Binding a YCII-related domain-containing protein with an antibody Fv

The site on this YCII-related domain-containing protein poses a mixed chemical problem. A helical stretch places leucines and alanines among glutamate and histidine side chains, and arginines lie alongside it on a strand and a loop. A binder has to cover nonpolar surface while accommodating charges of both signs.

Target sequence: MFVISLTYKKPLADVELHLAAHIAYLDAYYAKGVFIASGRKVPRTGGVIFAKAESRAVLEAILQQDPFYIEDVVEFDVVEFVPTKAAPGLEQLIEVL

Starting Fv: VH: QVQLKESGPGLVAPSQSLSITCTVSGFSLTSYAVNWVRQPPGKGLEWLGMIDGLGYTMYNSALKSRLSISKDNSKSQVFLKMNSLHTDDTARYYCARSHSFIFDYWGQGTTLTVSS VL: DIQMTQSPASLSASVGETVTITCRASGNIYDDLAWYQQKQGKSPQLLVYYADNLADGVPSRFSGSGSGTQYSLKINSLQPEDFGSYYCQHIDIYPYTFGGGTKLEIK

Backbone model:
Amino acid sequence: MFVISLTYKKPLADVELHLAAHIAYLDAYYAKGVFIASGRKVPRTGGVIFAKAESRAVLEAILQQDPFYIEDVVEFDVVEFVPTKAAPGLEQLIEVL
Amino acid sequence: QVQLKESGPGLVAPSQSLSITCTVSGFSLTSYAVNWVRQPPGKGLEWLGMIDGLGYTMYNSALKSRLSISKDNSKSQVFLKMNSLHTDDTARYYCARSHSFIFDYWGQGTTLTVSS
Amino acid sequence: DIQMTQSPASLSASVGETVTITCRASGNIYDDLAWYQQKQGKSPQLLVYYADNLADGVPSRFSGSGSGTQYSLKINSLQPEDFGSYYCQHIDIYPYTFGGGTKLEIK
Repeated sequence: MFVISLTYKKPLADVELHLAAHIAYLDAYYAKGVFIASGRKVPRTGGVIFAKAESRAVLEAILQQDPFYIEDVVEFDVVEFVPTKAAPGLEQLIEVL
Repeated sequence: QVQLKESGPGLVAPSQSLSITCTVSGFSLTSYAVNWVRQPPGKGLEWLGMIDGLGYTMYNSALKSRLSISKDNSKSQVFLKMNSLHTDDTARYYCARSHSFIFDYWGQGTTLTVSS
Repeated sequence: DIQMTQSPASLSASVGETVTITCRASGNIYDDLAWYQQKQGKSPQLLVYYADNLADGVPSRFSGSGSGTQYSLKINSLQPEDFGSYYCQHIDIYPYTFGGGTKLEIK
């Protein structure tokens, strides 16, 4: 399982310009079951994505399709972890791929 | 000089379609998002939707099934289309440029009356 | 969607008074809030962005404040030209929604 930190490299004006395309990209990968959750950082410096993928290499290929990446709006930092505990109702996060 | 100007039909009958044009000057539609906002007589502002520099759109959830926003970058025009009009759609319709999500320049608005 | 609840809906005050208009969001909007002034028969104009930043040309008697779900616009020493309607808007996540507005009438 992966945590992806996106950090803005450009001003909010450039973020606004590509945000709707980024949302459409996120929706496509939610529908495929790759992205589990995402949100905006506090303070407003980027975003975070929680994802399941077969490998880091597969995930990185998916992340390179992000309009924010293509337009050089963000940089990624990818952390892989093994989920061993989850809250009641979120047990699917512990499932072995 | 950044300017936005709306033009539309003024009066339409119920069940027909609305088409309003926003003509912009002083900026490129490829560099800024344009938003549509309406205001019924004596009432508040309602965000309808937006189109960004790449042509992607976002819509008000309650109106999404009836709205379409498009643009022609070479003509500096943004288009609002709304289908299946009813009298509740009577309002002043504005276009506004956004920069860093802030609506910094507004058009004067154009009035639409939906009446038989 | 985040909903904005604005109060009061209308307000009467005299020139020289201080007034405060409030806006509550249905969820945290992280200071992603704008205030607009609309004079009778005119387009809205930006007053405040990101909760507490004055737009260019806005008199210093206007100020924005707040955090989380609670935000305020304060007008010190009310002037005759301040009569009109005021709207908050969140700019946190789509769709961006407005408060219901406050009509400020000068006695």

All structures and binding changes here come from a computational model assessing predicted interfaces, and none is measured. Binder residues carry H: for the heavy chain or L: for the light, numbered sequentially along each chain, and residues without a prefix belong to the target. Each mutant is made from and compared with the parent, the best design so far.

In the H:A33V mutant, the binder's predicted hold on the target is stronger. The alanine in CDR-H1 only grazes E16, whereas valine rests against it. The extra methyl groups probably fill a small gap beside the helix. This mutant becomes the parent.

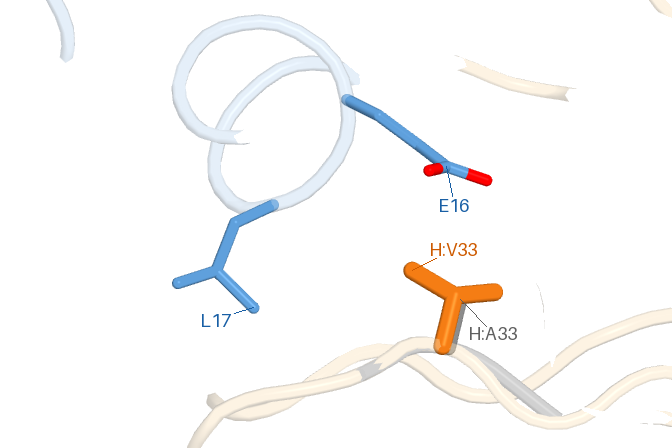
H:A33V beside E16 and L17, with the old side chain gray, the new one orange and target residues blue. Here and below, any dashes link polar atoms that lie close in one sampled model; the description keeps to bonds found in a majority of the models.

Judged against the parent, H:G53R confers improved predicted binding. Glycine at this CDR-H2 position hardly reaches L17. Arginine lies along L17, hydrogen-bonds to H18 and forms a salt bridge with E71, while neighbouring H:D52 gains a hydrogen bond to the A21 backbone. A long aliphatic stem with a charged tip seems well suited to crossing a leucine to reach a carboxylate. The replacement is kept.

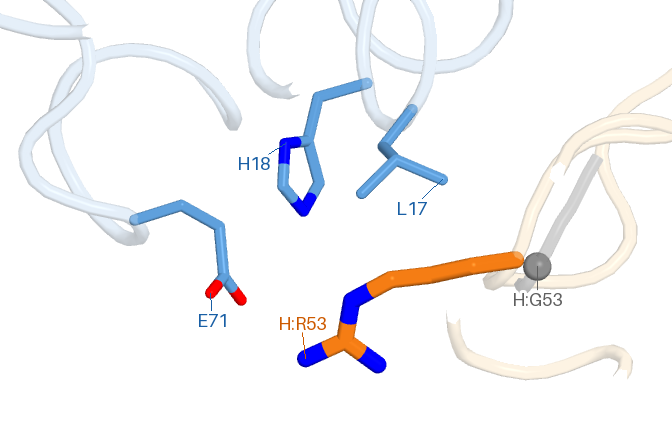
H:G53R with target residues L17, H18 and E71.

The binder bearing H:Y32W is predicted to engage the target less tightly than the parent does. Tyrosine and tryptophan both merely brush L17 from CDR-H1, so the larger ring adds no useful contact. The contacts do not explain the loss, and tyrosine stays.

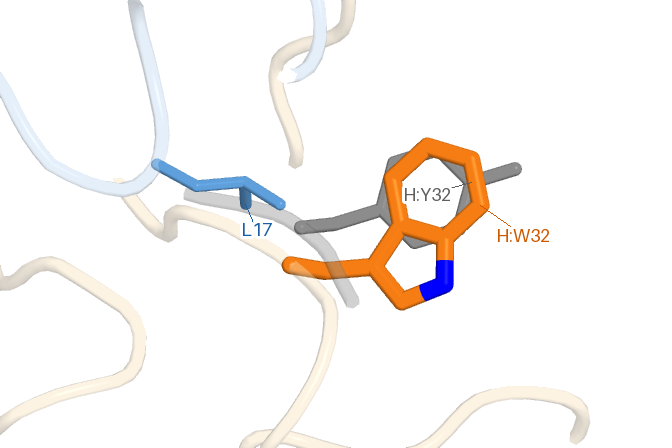
H:Y32W with target residue L17.

In silico, the affinity of H:V33Y/L:D32Q falls far below the parent's. In the parent, H:V33 sits against E16 and L17, and L:D32 in CDR-L1 forms salt bridges with R40 and R44. The mutant has no reliable bound structure. Tyrosine may crowd the helix and glutamine removes a charge, but this pair cannot separate the effects. Both are dropped.

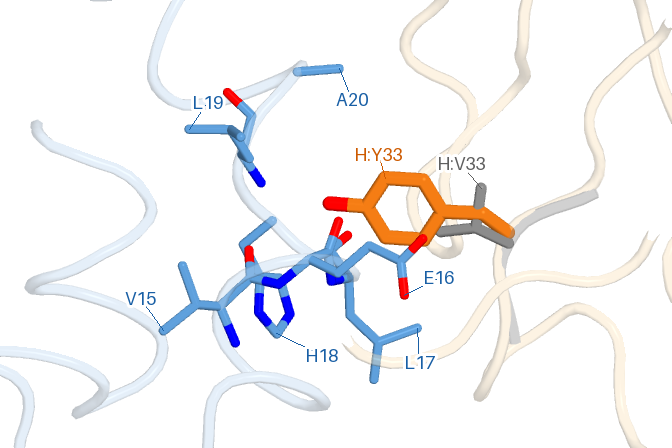
H:V33Y laid onto the parent's pose, with target residues V15 through A20.

Versus the parent, H:Y56N is expected to bind worse. The CDR-H2 tyrosine covers A20, A21 and A24, a flat patch that suits an aromatic ring. The smaller, polar asparagine no longer reaches A24. H:D52 also loses its contact with L17 and its bond to A21, and H:R53 its salt bridge to E71, suggesting that the ring helps seat the whole loop. Tyrosine is retained.

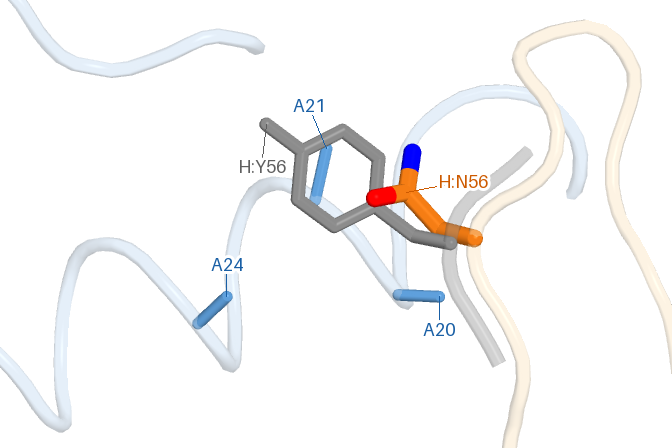
H:Y56N with target residues A20, A21 and A24.

In terms of predicted binding, L:D32G leaves the binder about on par with the parent. Glycine gives up the salt bridges to R40 and R44 and keeps no lasting contact. Those ion pairs may be worth little once the cost of shedding water is paid. This points toward H:V33Y as the trouble in the earlier pair, though it does not prove it. The parent is unchanged.

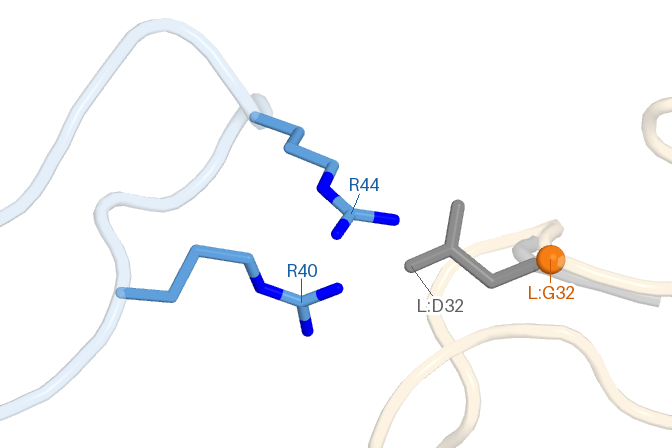
L:D32G with target residues R40 and R44.

In the H:F103L/L:D92S mutant, the modelled hold on the target is stronger. Neither phenylalanine nor leucine at H:103, in CDR-H3, makes a persistent target contact. In CDR-L3, serine trades the aspartate's salt bridge with R40 for a hydrogen bond and preserves the backbone hydrogen bond to that residue. A neutral partner apparently suffices there, but neither replacement can be credited alone. Both enter the parent.

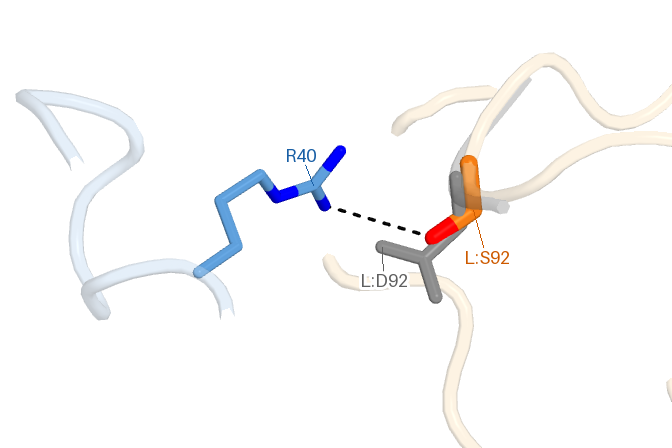
L:D92S with target residue R40.

Judged against this new parent, H:F101L confers diminished predicted binding. The CDR-H3 phenylalanine nestles among L12, V15, E16, L19 and R44. Leucine keeps L12 and E16, including the backbone hydrogen bond to E16, but loses the others. It is probably too small to span the pocket, and a new backbone bond from L:S92 to R44 does not compensate. Phenylalanine stays.

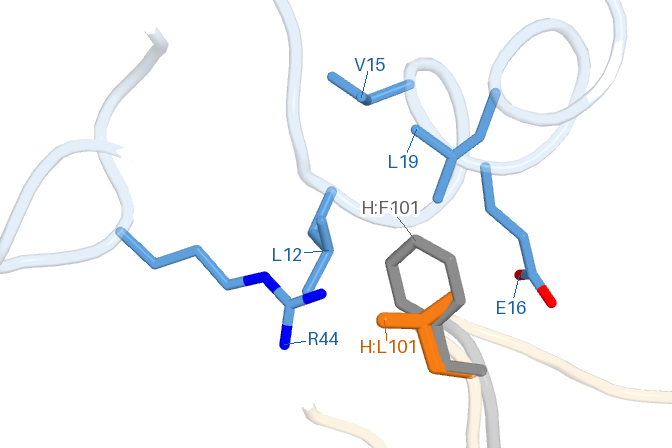
H:F101L with target residues L12, V15, E16, L19 and R44.

The binder bearing H:R53Y is predicted to engage the target far less tightly than the parent does. Tyrosine touches L17 and H18 and hydrogen-bonds to H18, but forfeits the E71 salt bridge and the main-chain bond with L17. H:D52 also loses its contacts with L17, A20 and A21. A rigid, neutral ring seems unable to reproduce arginine's reach and charge, and may displace the loop. Arginine is retained.

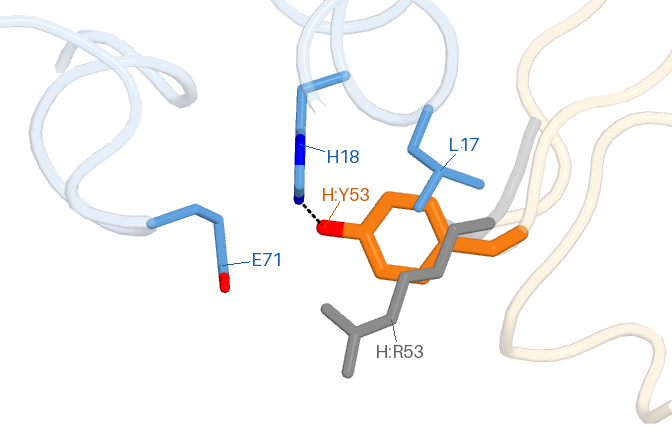
H:R53Y with target residues L17, H18 and E71.

The computed affinity of H:D52G declines steeply relative to the parent. The aspartate tucks against L17 and A20 and hydrogen-bonds to the A21 backbone, whereas the glycine mutant yields no trustworthy docked arrangement. Removing the side chain probably takes away an anchor for CDR-H2, and the replacement is discarded.

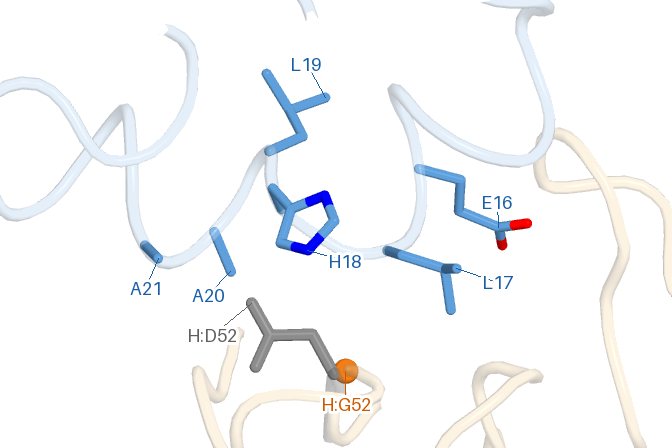
H:D52G laid onto the parent's pose, with target residues E16 through A21.

Versus the parent, H:D52L/L:Y30L is expected to bind far worse. Leucine at H:52 cannot make the aspartate's side-chain hydrogen bond, and leucine at L:30 removes the CDR-L1 ring that leans on V42. The model cannot place this mutant with confidence, and the pair alone does not show which replacement is responsible. Neither is kept.

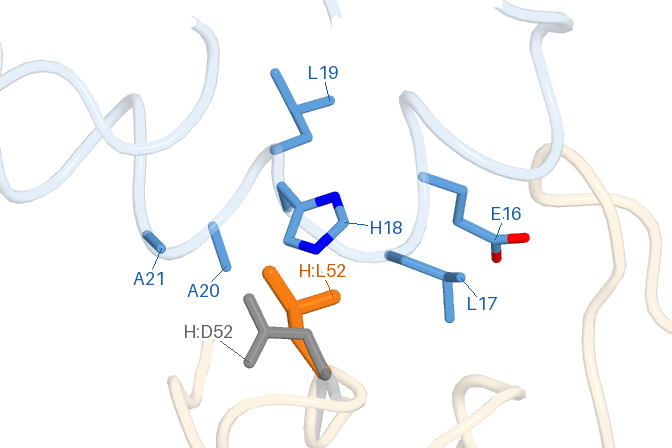
H:D52L laid onto the parent's pose, with target residues E16 through A21.

In terms of predicted binding, H:S98Y makes the binder far inferior to the parent. The CDR-H3 serine hydrogen-bonds to E16, and with tyrosine no dependable complex emerges. Tyrosine also has a hydroxyl, but carries it on a bulky ring that probably cannot fit so close to the glutamate. Serine stays.

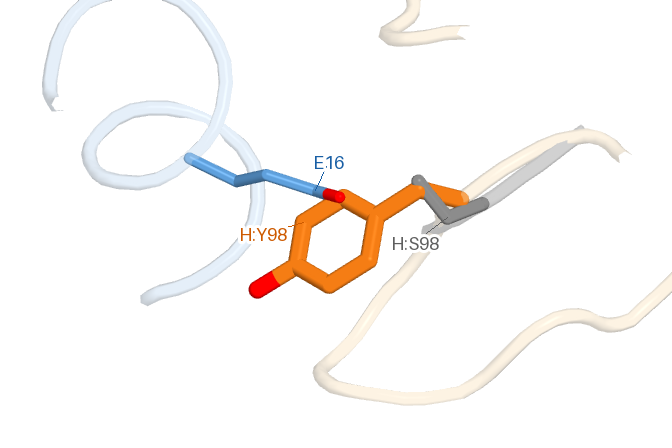
H:S98Y laid onto the parent's pose, with target residue E16.

In the H:S100L mutant, the predicted hold on the target is essentially unchanged. Serine, also in CDR-H3, touches L12 and hydrogen-bonds to the A13 backbone. Leucine exchanges that bond for nonpolar contact with A13, keeping L12 and its own backbone bond to E16. H:R53 gains a bond to H18, while the contacts of H:H99 with A13 and H:F101 with V15 lapse, as does the salt bridge from L:D32 to R44. Gains and losses appear to balance, and the parent stands.

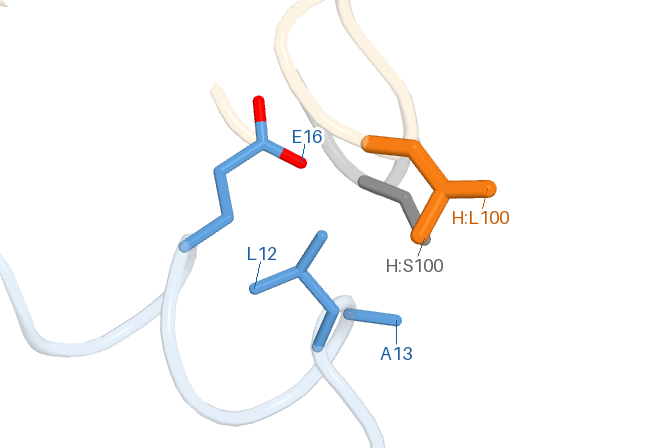
H:S100L with target residues L12, A13 and E16.

Judged against the parent, H:S31D confers little or no change in modelled binding. Both residues only skim L17 from CDR-H1, and the new charge finds no partner on the target. H:R53 picks up contact with H18 but loses its main-chain bond with L17. The position seems peripheral, and serine remains.

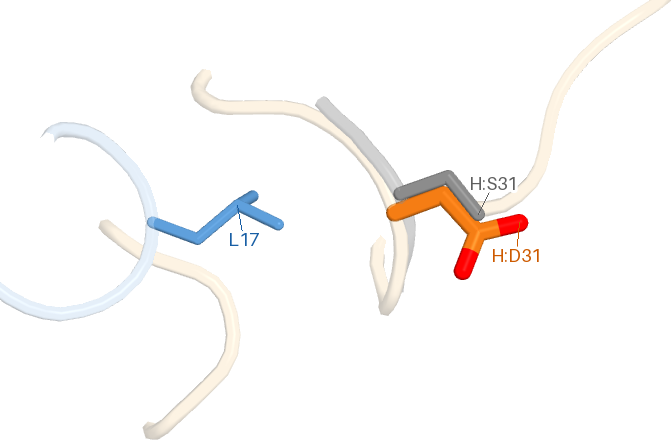
H:S31D with target residue L17.

The binder bearing H:F101I is predicted to engage the target less tightly than the parent does. Like leucine, isoleucine holds on to L12 and E16 but falls short of V15, L19 and R44. An added contact between H:M58 and A20 does not make up for this. The agreement suggests that the pocket needs the ring's size and shape as well as hydrophobicity, and phenylalanine again stays.

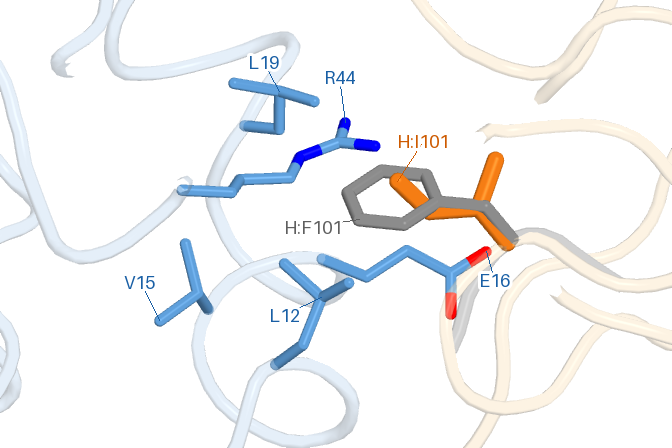
H:F101I with target residues L12, V15, E16, L19 and R44.

In silico, the affinity of H:D52L alone drops far below the parent's, with no credible bound structure. This replacement is therefore enough to account for the earlier result with L:Y30L, whose own effect remains unknown. Leucine resembles aspartate in size and branching yet fares as poorly as glycine, so the polar group that bonds to A21 is probably what matters. Aspartate is retained.

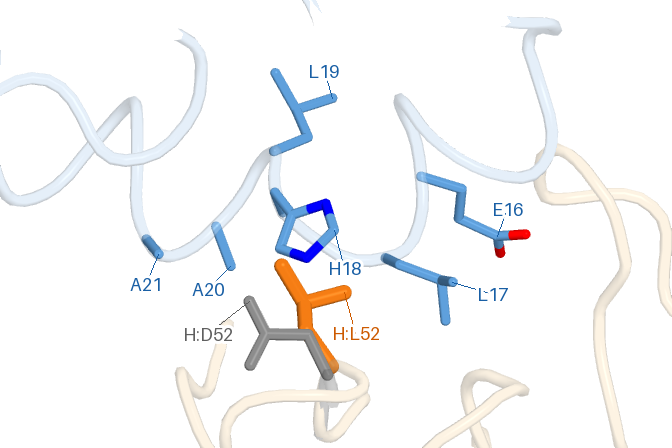
H:D52L laid onto the parent's pose, with target residues E16 through A21.

Versus the parent, H:S100N is expected to bind about equally well. Asparagine keeps the hydrogen bonds to the A13 backbone and to E16, and lies against A13 instead of L12. R44 loses its salt bridge with L:D32 and its bond to the L:I91 backbone, at no evident net cost. Serine, leucine and asparagine all retain the backbone bond to E16, which may explain this position's tolerance. The replacement is not adopted.

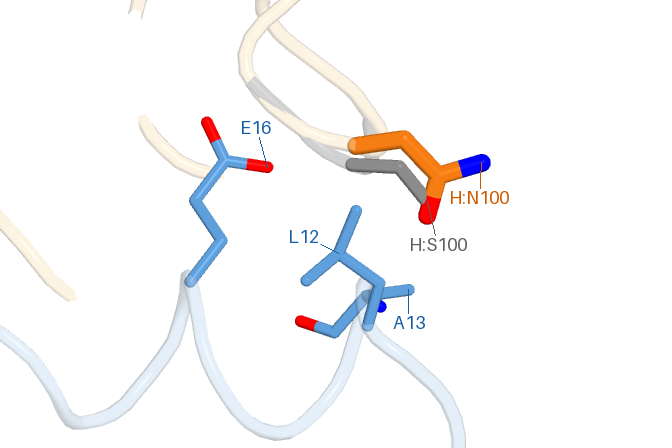
H:S100N with target residues L12, A13 and E16.

The best design is H:A33V/H:G53R/H:F103L/L:D92S. It is predicted to bind far better than the starting Fv, and its interface is modelled with confidence.

Final Fv: VH: QVQLKESGPGLVAPSQSLSITCTVSGFSLTSYVVNWVRQPPGKGLEWLGMIDRLGYTMYNSALKSRLSISKDNSKSQVFLKMNSLHTDDTARYYCARSHSFILDYWGQGTTLTVSS VL: DIQMTQSPASLSASVGETVTITCRASGNIYDDLAWYQQKQGKSPQLLVYYADNLADGVPSRFSGSGSGTQYSLKINSLQPEDFGSYYCQHISIYPYTFGGGTKLEIK

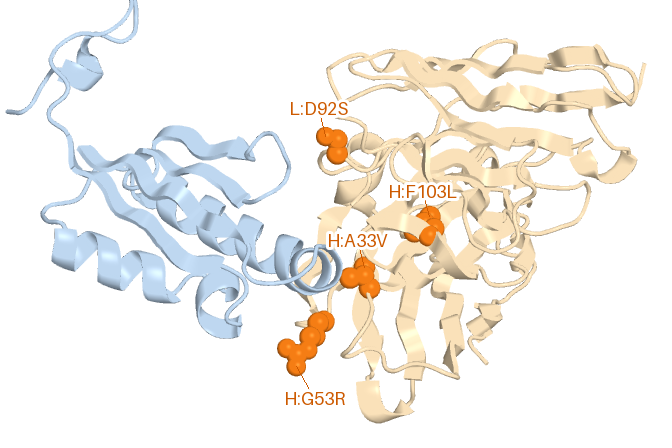
The whole final complex, with the target pale blue, the binder pale orange and side chains that differ from the start as orange spheres.

The predictions favor a binder whose heavy chain fits closely along the helical stretch from L12 to A24. They favor valine at H:33 against E16 and L17, aspartate at H:52 to bond with the A21 backbone, and arginine at H:53 to cross L17 and reach E71. Aromatic rings suit H:56, over the alanine patch, and H:101, in the pocket among L12, V15, L19 and R44, while H:98 is best left as a small hydrogen-bonding partner for E16. There is more freedom at H:31 and H:100. Opposite the target's arginines, negative charge appears optional: glycine is tolerated at L:32, and serine at L:92 is favored in combination with H:F103L. The changes to avoid are removing the polar group at H:52, shrinking the rings at H:56 or H:101, and introducing tryptophan at H:32 or tyrosine at H:53, H:98 and probably H:33.